Mutating a minibinder against a HesB-like protein

The surface this binder covers on its target, a HesB-like protein from Bacilli, is made mostly of loops, with short stretches of strand and a little helix. The binder is a helical miniprotein of 68 residues.

Target sequence: MKFSVTSEAAQWFIKELDLKPGGAVKIFTKIYGGIPTVYPSFFLGIAPGNKDDESTAKTVVDDITFYIESGNEWIVDNHDLTVEYNGQDVDYRFSD

Starting binder sequence: QSRASLIREAKNLLDEIFEIYEKIKGTKRGRSAKPMIKNLRKVKKWVDSFTEKQAKVAIKQLKEILAQ

Co-folded model of the target and the binder:
Amino acid sequence: MKFSVTSEAAQWFIKELDLKPGGAVKIFTKIYGGIPTVYPSFFLGIAPGNKDDESTAKTVVDDITFYIESGNEWIVDNHDLTVEYNGQDVDYRFSD
Amino acid sequence: QSRASLIREAKNLLDEIFEIYEKIKGTKRGRSAKPMIKNLRKVKKWVDSFTEKQAKVAIKQLKEILAQ
Repeated sequence: MKFSVTSEAAQWFIKELDLKPGGAVKIFTKIYGGIPTVYPSFFLGIAPGNKDDESTAKTVVDDITFYIESGNEWIVDNHDLTVEYNGQDVDYRFSD
Repeated sequence: QSRASLIREAKNLLDEIFEIYEKIKGTKRGRSAKPMIKNLRKVKKWVDSFTEKQAKVAIKQLKEILAQ
């Protein structure tokens, strides 16, 4: 299980969410709306977070903390999640 | 607290939401809710396969919907 964020994606979040150094981005799951996942009926939600929140899936890129909200880390139990930038938007890529 | 108990709670919350929707579906509020309801019908289709963690996520959000 692996959770990673590219520098290009981090820079996109910094601009879109007006993040300062030491800021955080929280990934969580939703049952409606949001970004599709490989799990039926579950989507990703994105919000500003708190860098001190506990998570088993946390990484720091360009001084921004990215983490999967506690209770939602199961989305990377059997898949890797890579957050990357495609030149227009951020992609959330699940892989084995 | 058991997986079976959580799934039963999620089903009950879903049915409560669907009952409310049936009362309002001909109104502007009902039409606005239609995309959400479509997704929640899919949730009910899959809910028996939810793990305990997945069921907890669903219950939290179903309660938030009902609180509106």

All structures here are predicted, and every change in binding is computed from them rather than measured. Each variant adds a mutation to the working design, meaning the best binder so far.

Q: Binder A58, in helix 2's partner helix 3, rests against target I31. What happens with A58E?

A: The calculation strongly disfavors it and finds no reliable placement for the binder. A likely reason is that glutamate brings both bulk and charge to a snug, nonpolar spot. A58 stays.

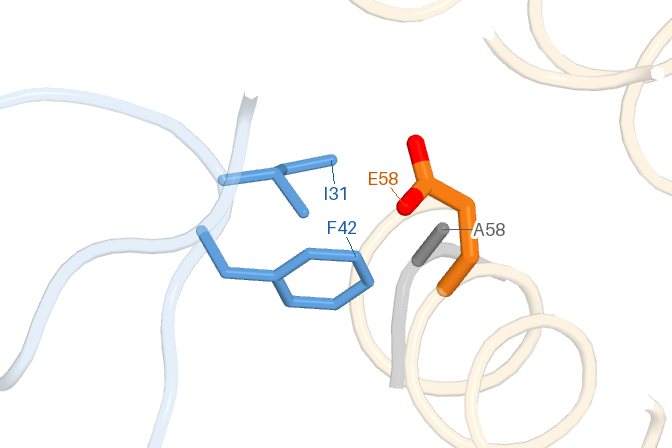
A58E is shown with target I31 and F42, the old side chain in gray, the new one in orange and target residues in blue. Only one of the repeated predictions is pictured each time, with dashes for its possible hydrogen bonds; the text counts only contacts that most of the models share.

Q: Binder Q61, in helix 3, lies against target K30 and I31 and hydrogen-bonds to the backbone of T29 and I31. How does Q61N fare?

A: It is favored by the calculation and joins the working design. Asparagine keeps the packing and the bond to the I31 backbone, although the T29 bond disappears, as does the contact of binder L40 with target I31. The shorter amide may fit more comfortably, but the contacts alone do not explain the gain.

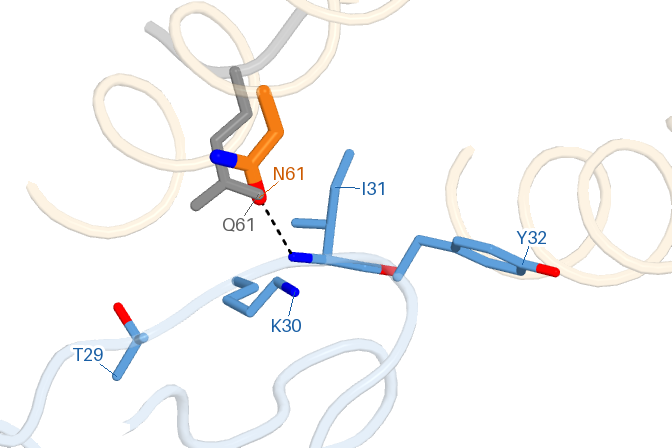
Q61N is shown with target T29, K30, I31 and Y32.

Q: Binder K42, in helix 2, only grazes target S41 in the working design. What does reversing its charge with K42E do?

A: The calculation is essentially indifferent, so K42 remains. Glutamate also just brushes S41, which suggests that this side chain lies too far out for its charge to matter much.

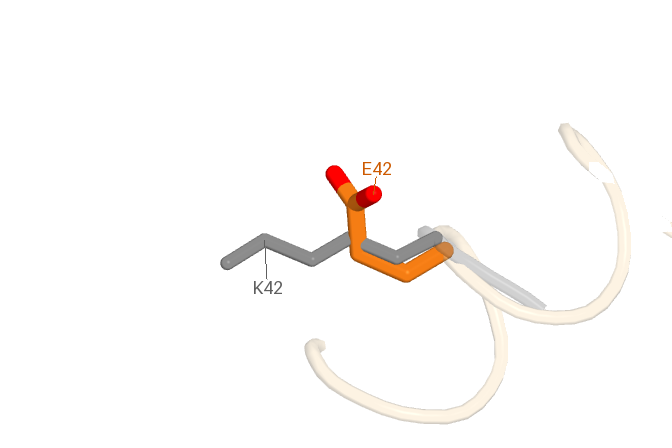
K42E is shown with no target residue near enough to be drawn.

Q: Back in helix 3, binder A58 still sits against target I31. How does a positive charge, A58K, compare with alanine?

A: This variant is heavily disfavored, and no dependable complex emerges. Since both charges do badly here, the trouble is probably the burial of a long, charged side chain where a methyl group fits.

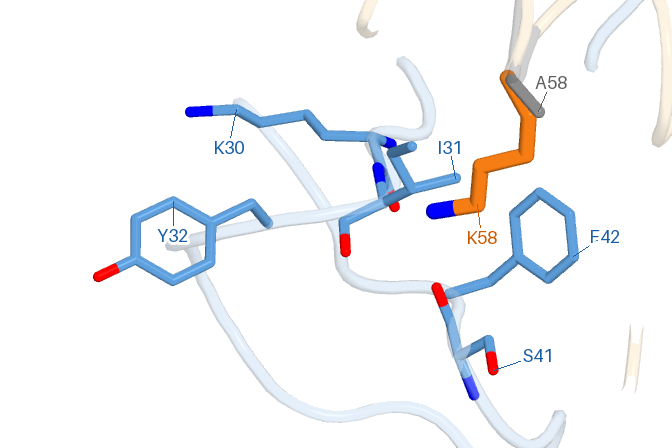
A58K, overlaid on the earlier design's pose, is shown with target K30, I31, Y32, S41 and F42.

Q: Binder M36, in helix 2, leans on target Y32. What follows from M36S?

A: The calculation disfavors it by a wide margin and cannot position the binder with confidence. Methionine can spread along an aromatic ring, and small, polar serine presumably leaves that surface uncovered. M36 is retained.

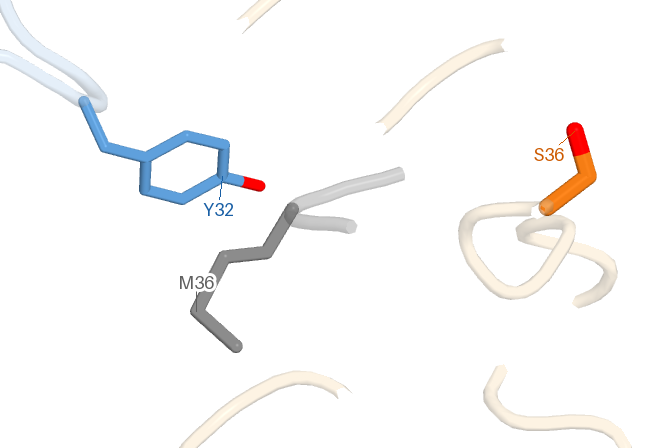
M36S, overlaid on the earlier design's pose, is shown with target Y32.

Q: Binder K53, in helix 3, lies along target W74. What is the effect of K53R, which preserves the charge?

A: It is disfavored, and lysine stays. Arginine still contacts W74 and adds a salt bridge to target D77, so the contacts do not account for the result. An exposed salt bridge may be worth little when water already satisfies both partners.

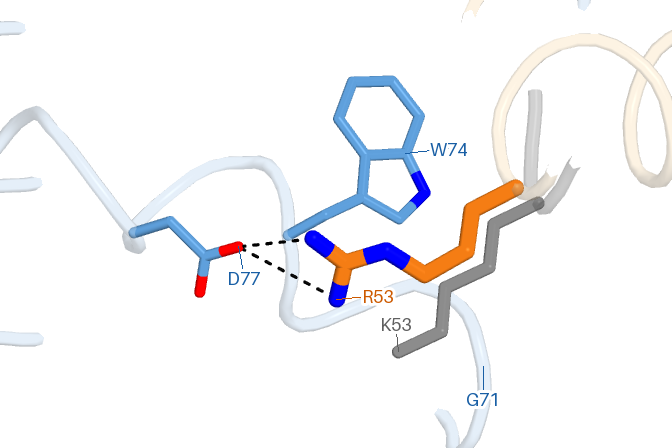
K53R is shown with target G71, W74 and D77.

Q: Binder L62, in helix 3, touches target I31. How is L62Q judged?

A: The calculation disfavors it, so L62 is kept. Glutamine still meets I31, and contacts appear elsewhere: binder L40 reaches target I31, binder K42 makes a backbone hydrogen bond with target S41, and binder K60 forms a salt bridge with target E69. These apparently fail to repay the cost of setting a polar amide against a hydrophobic side chain.

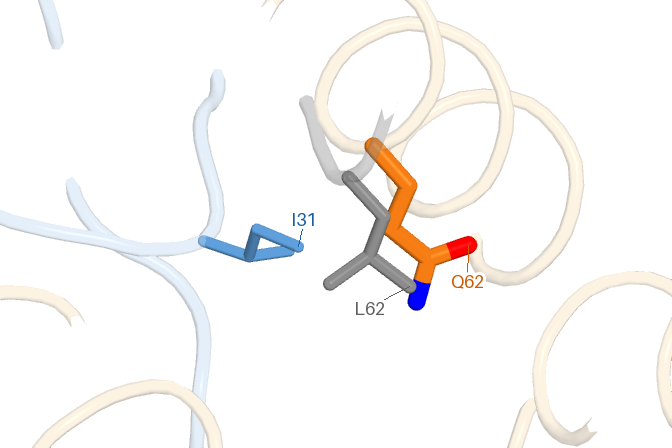
L62Q is shown with target I31.

Q: Binder Q54, in helix 3, nestles against target F42 and W74. What does Q54D bring?

A: Aspartate is sharply disfavored, leaving the bound arrangement uncertain. It is shorter than glutamine and charged, so it plausibly loses packing while placing a carboxylate beside aromatic rings that cannot replace the water around it.

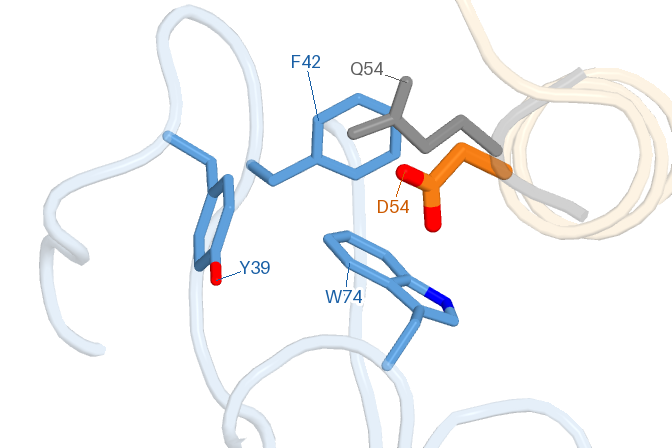
Q54D, overlaid on the earlier design's pose, is shown with target Y39, F42 and W74.

Q: Binder N61 contacts target K30 and I31 and hydrogen-bonds to the I31 backbone. Where does N61M leave the design?

A: Methionine is disfavored by the calculation, and N61 stays. The new side chain touches K30 and I31 and extends to target Y32, but the hydrogen bond is gone. Wider nonpolar contact seems a poor exchange for that bond.

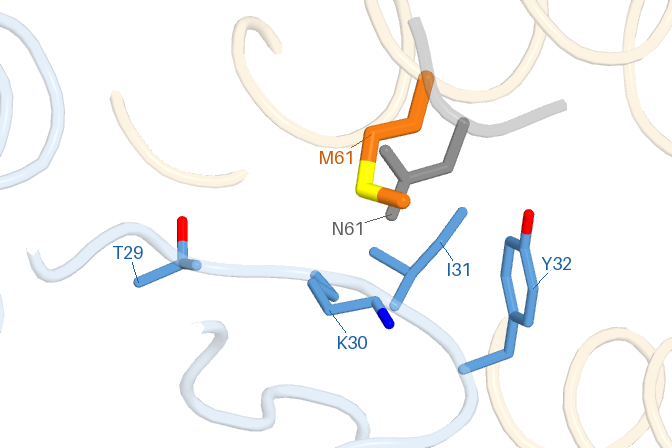
N61M is shown with target T29, K30, I31 and Y32.

Q: In the working design, binder V43 in helix 2 presses on target I31. What is the result of V43E?

A: It is strongly disfavored, with no trustworthy binding geometry. Valine probably forms part of a hydrophobic lining around I31, where glutamate would bury an unpaired charge. V43 remains.

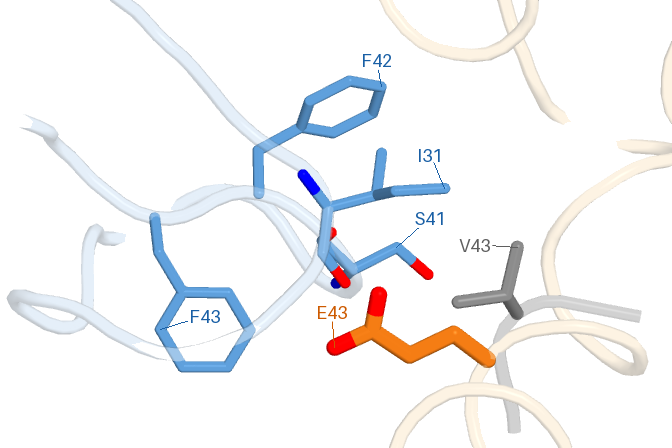
V43E is shown with target I31, S41, F42 and F43.

Q: Binder K42 has only glancing contact with target S41. Does K42R change the prediction?

A: Arginine is neither favored nor disfavored to any real degree, so lysine stays. Its contact with S41 is just as marginal. Together with the glutamate result, this suggests a position that tolerates long side chains of either charge.

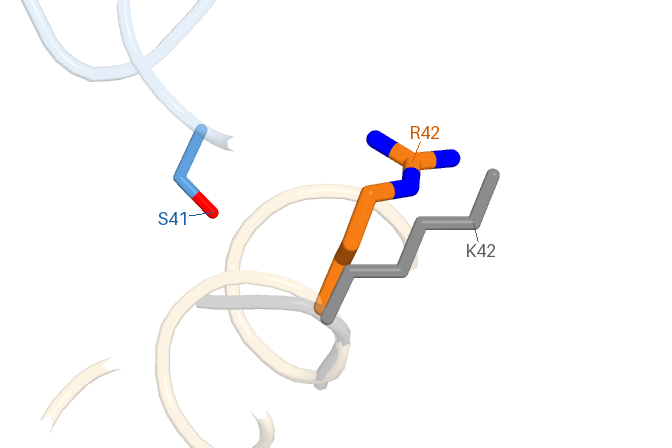
K42R is shown with target S41.

Q: Binder Q54 has aromatic neighbors in target F42 and W74. What happens when Q54Y gives it a ring of its own?

A: The calculation disfavors this heavily and settles on no convincing complex. Aromatic stacking needs space and the right angle, and a rigid tyrosine may find neither in the gap that glutamine fills.

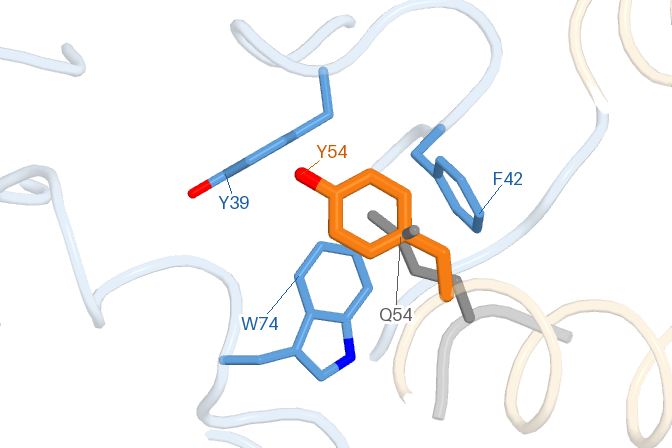
Q54Y is shown with target Y39, F42 and W74.

Q: Binder F50, in the loop between helices 2 and 3, covers target S41 and F42. How does F50M turn out?

A: The mutation is disfavored and is not carried forward. Methionine holds on to F42 but loses S41. A flat ring likely spans this patch better than a narrow, flexible chain.

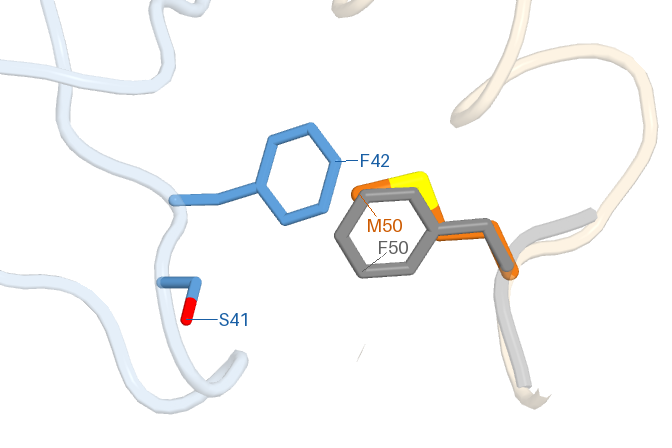
F50M is shown with target S41 and F42.

Q: Binder N61 sits against target K30 and I31, hydrogen-bonded to the latter's backbone. What comes of N61F?

A: Phenylalanine is strongly disfavored by the calculation. It touches target I31 and Y32 but gives up both the hydrogen bond and the K30 contact. That further loss, along with the stiff ring, may explain why the penalty exceeds methionine's.

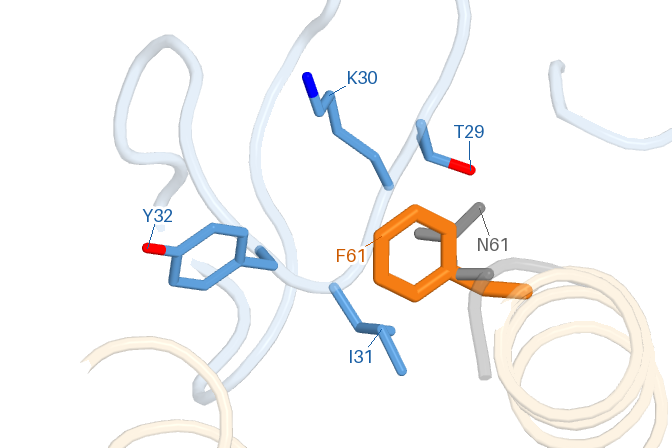
N61F is shown with target T29, K30, I31 and Y32.

Q: Binder Q54 remains against target F42 and W74. How does a compact hydrophobic replacement, Q54V, perform?

A: It is disfavored by a large margin, and the binder's placement becomes unreliable. Valine has little reach and is less suited to helices. With aspartate and tyrosine also faring badly, glutamine's mix of length, flexibility and neutrality appears to be what fits.

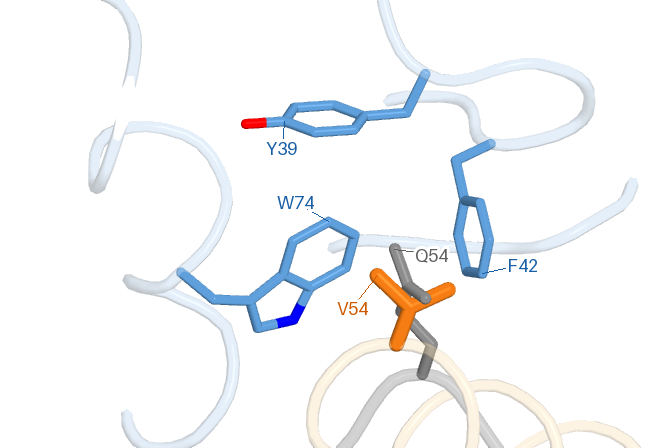
Q54V is shown with target Y39, F42 and W74.

Q: The ring of binder F50 lies over target S41 and F42. What does adding a hydroxyl through F50Y do?

A: The calculation favors it, and Y50 enters the working design alongside N61. Tyrosine keeps the packing against F42 and hydrogen-bonds to S41, while binder L40 regains contact with target I31. The benefit probably comes from preserving the ring while giving the serine a polar partner.

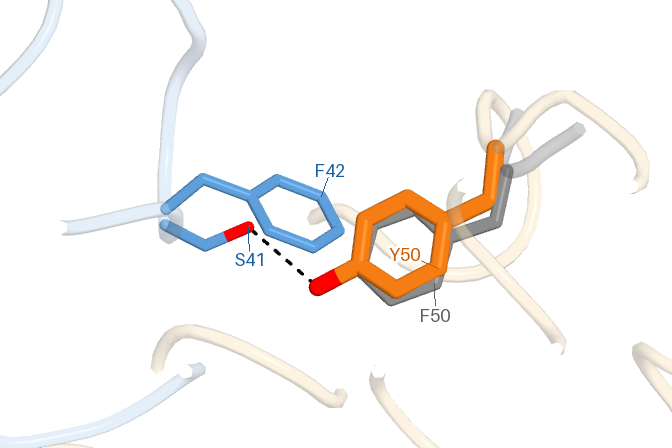
F50Y is shown with target S41 and F42.

Q: Binder N39, in helix 2, rests on target Y32. How does N39D compare?

A: It is strongly favored by the calculation and is adopted. Aspartate keeps the Y32 contact, also meets target F43, and hydrogen-bonds to the backbone of target G33. A carboxylate is a good acceptor for a backbone NH, so it likely secures this loop with almost no change in side-chain size.

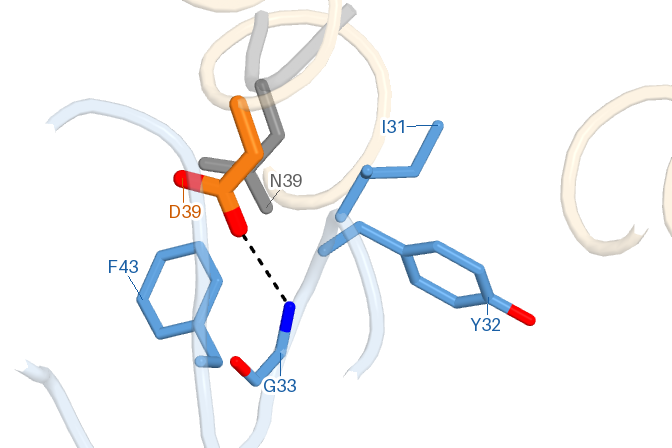
N39D is shown with target I31, Y32, G33 and F43.

The best design overall carries N39D, F50Y and Q61N. The calculation strongly favors it over the starting binder, and its interface is predicted with confidence.

Final binder sequence: QSRASLIREAKNLLDEIFEIYEKIKGTKRGRSAKPMIKDLRKVKKWVDSYTEKQAKVAIKNLKEILAQ

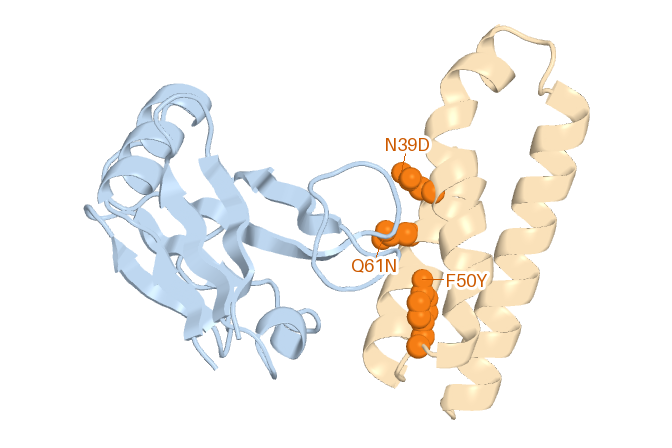
The final complex is shown with the target in pale blue, the binder in pale orange and the side chains that differ from the start as orange spheres.

Against this target, the predictions favor a hydrophobic cradle for I31 and Y32. Binder L40, V43, A58 and L62 surround target I31, while binder M36 and I65 cover target Y32. Binder W46 adds packing against target P40 and S41, and binder V57 against target T29 and F42. The roles of L40, W46, V57 and I65 rest on modelled contacts alone, since no variant alters them.

Around that center, the predictions favor well-placed hydrogen bonds: aspartate at binder position 39 for the target's G33 backbone, asparagine at 61 for its I31 backbone, and tyrosine at 50 for its S41, with the ring against F42. Beside target W74, they prefer glutamine at binder position 54 and lysine at 53, whereas position 42 accepts either charge.

The binder changes they argue against are charged side chains at 43 or 58, a polar one at 62, a small polar one at 36, loss of the ring at 50, shorter or bulkier residues at 54, and hydrophobic replacements at 61. Additional contacts do not by themselves improve predicted binding, so each side chain is best matched in size and polarity to the patch it faces.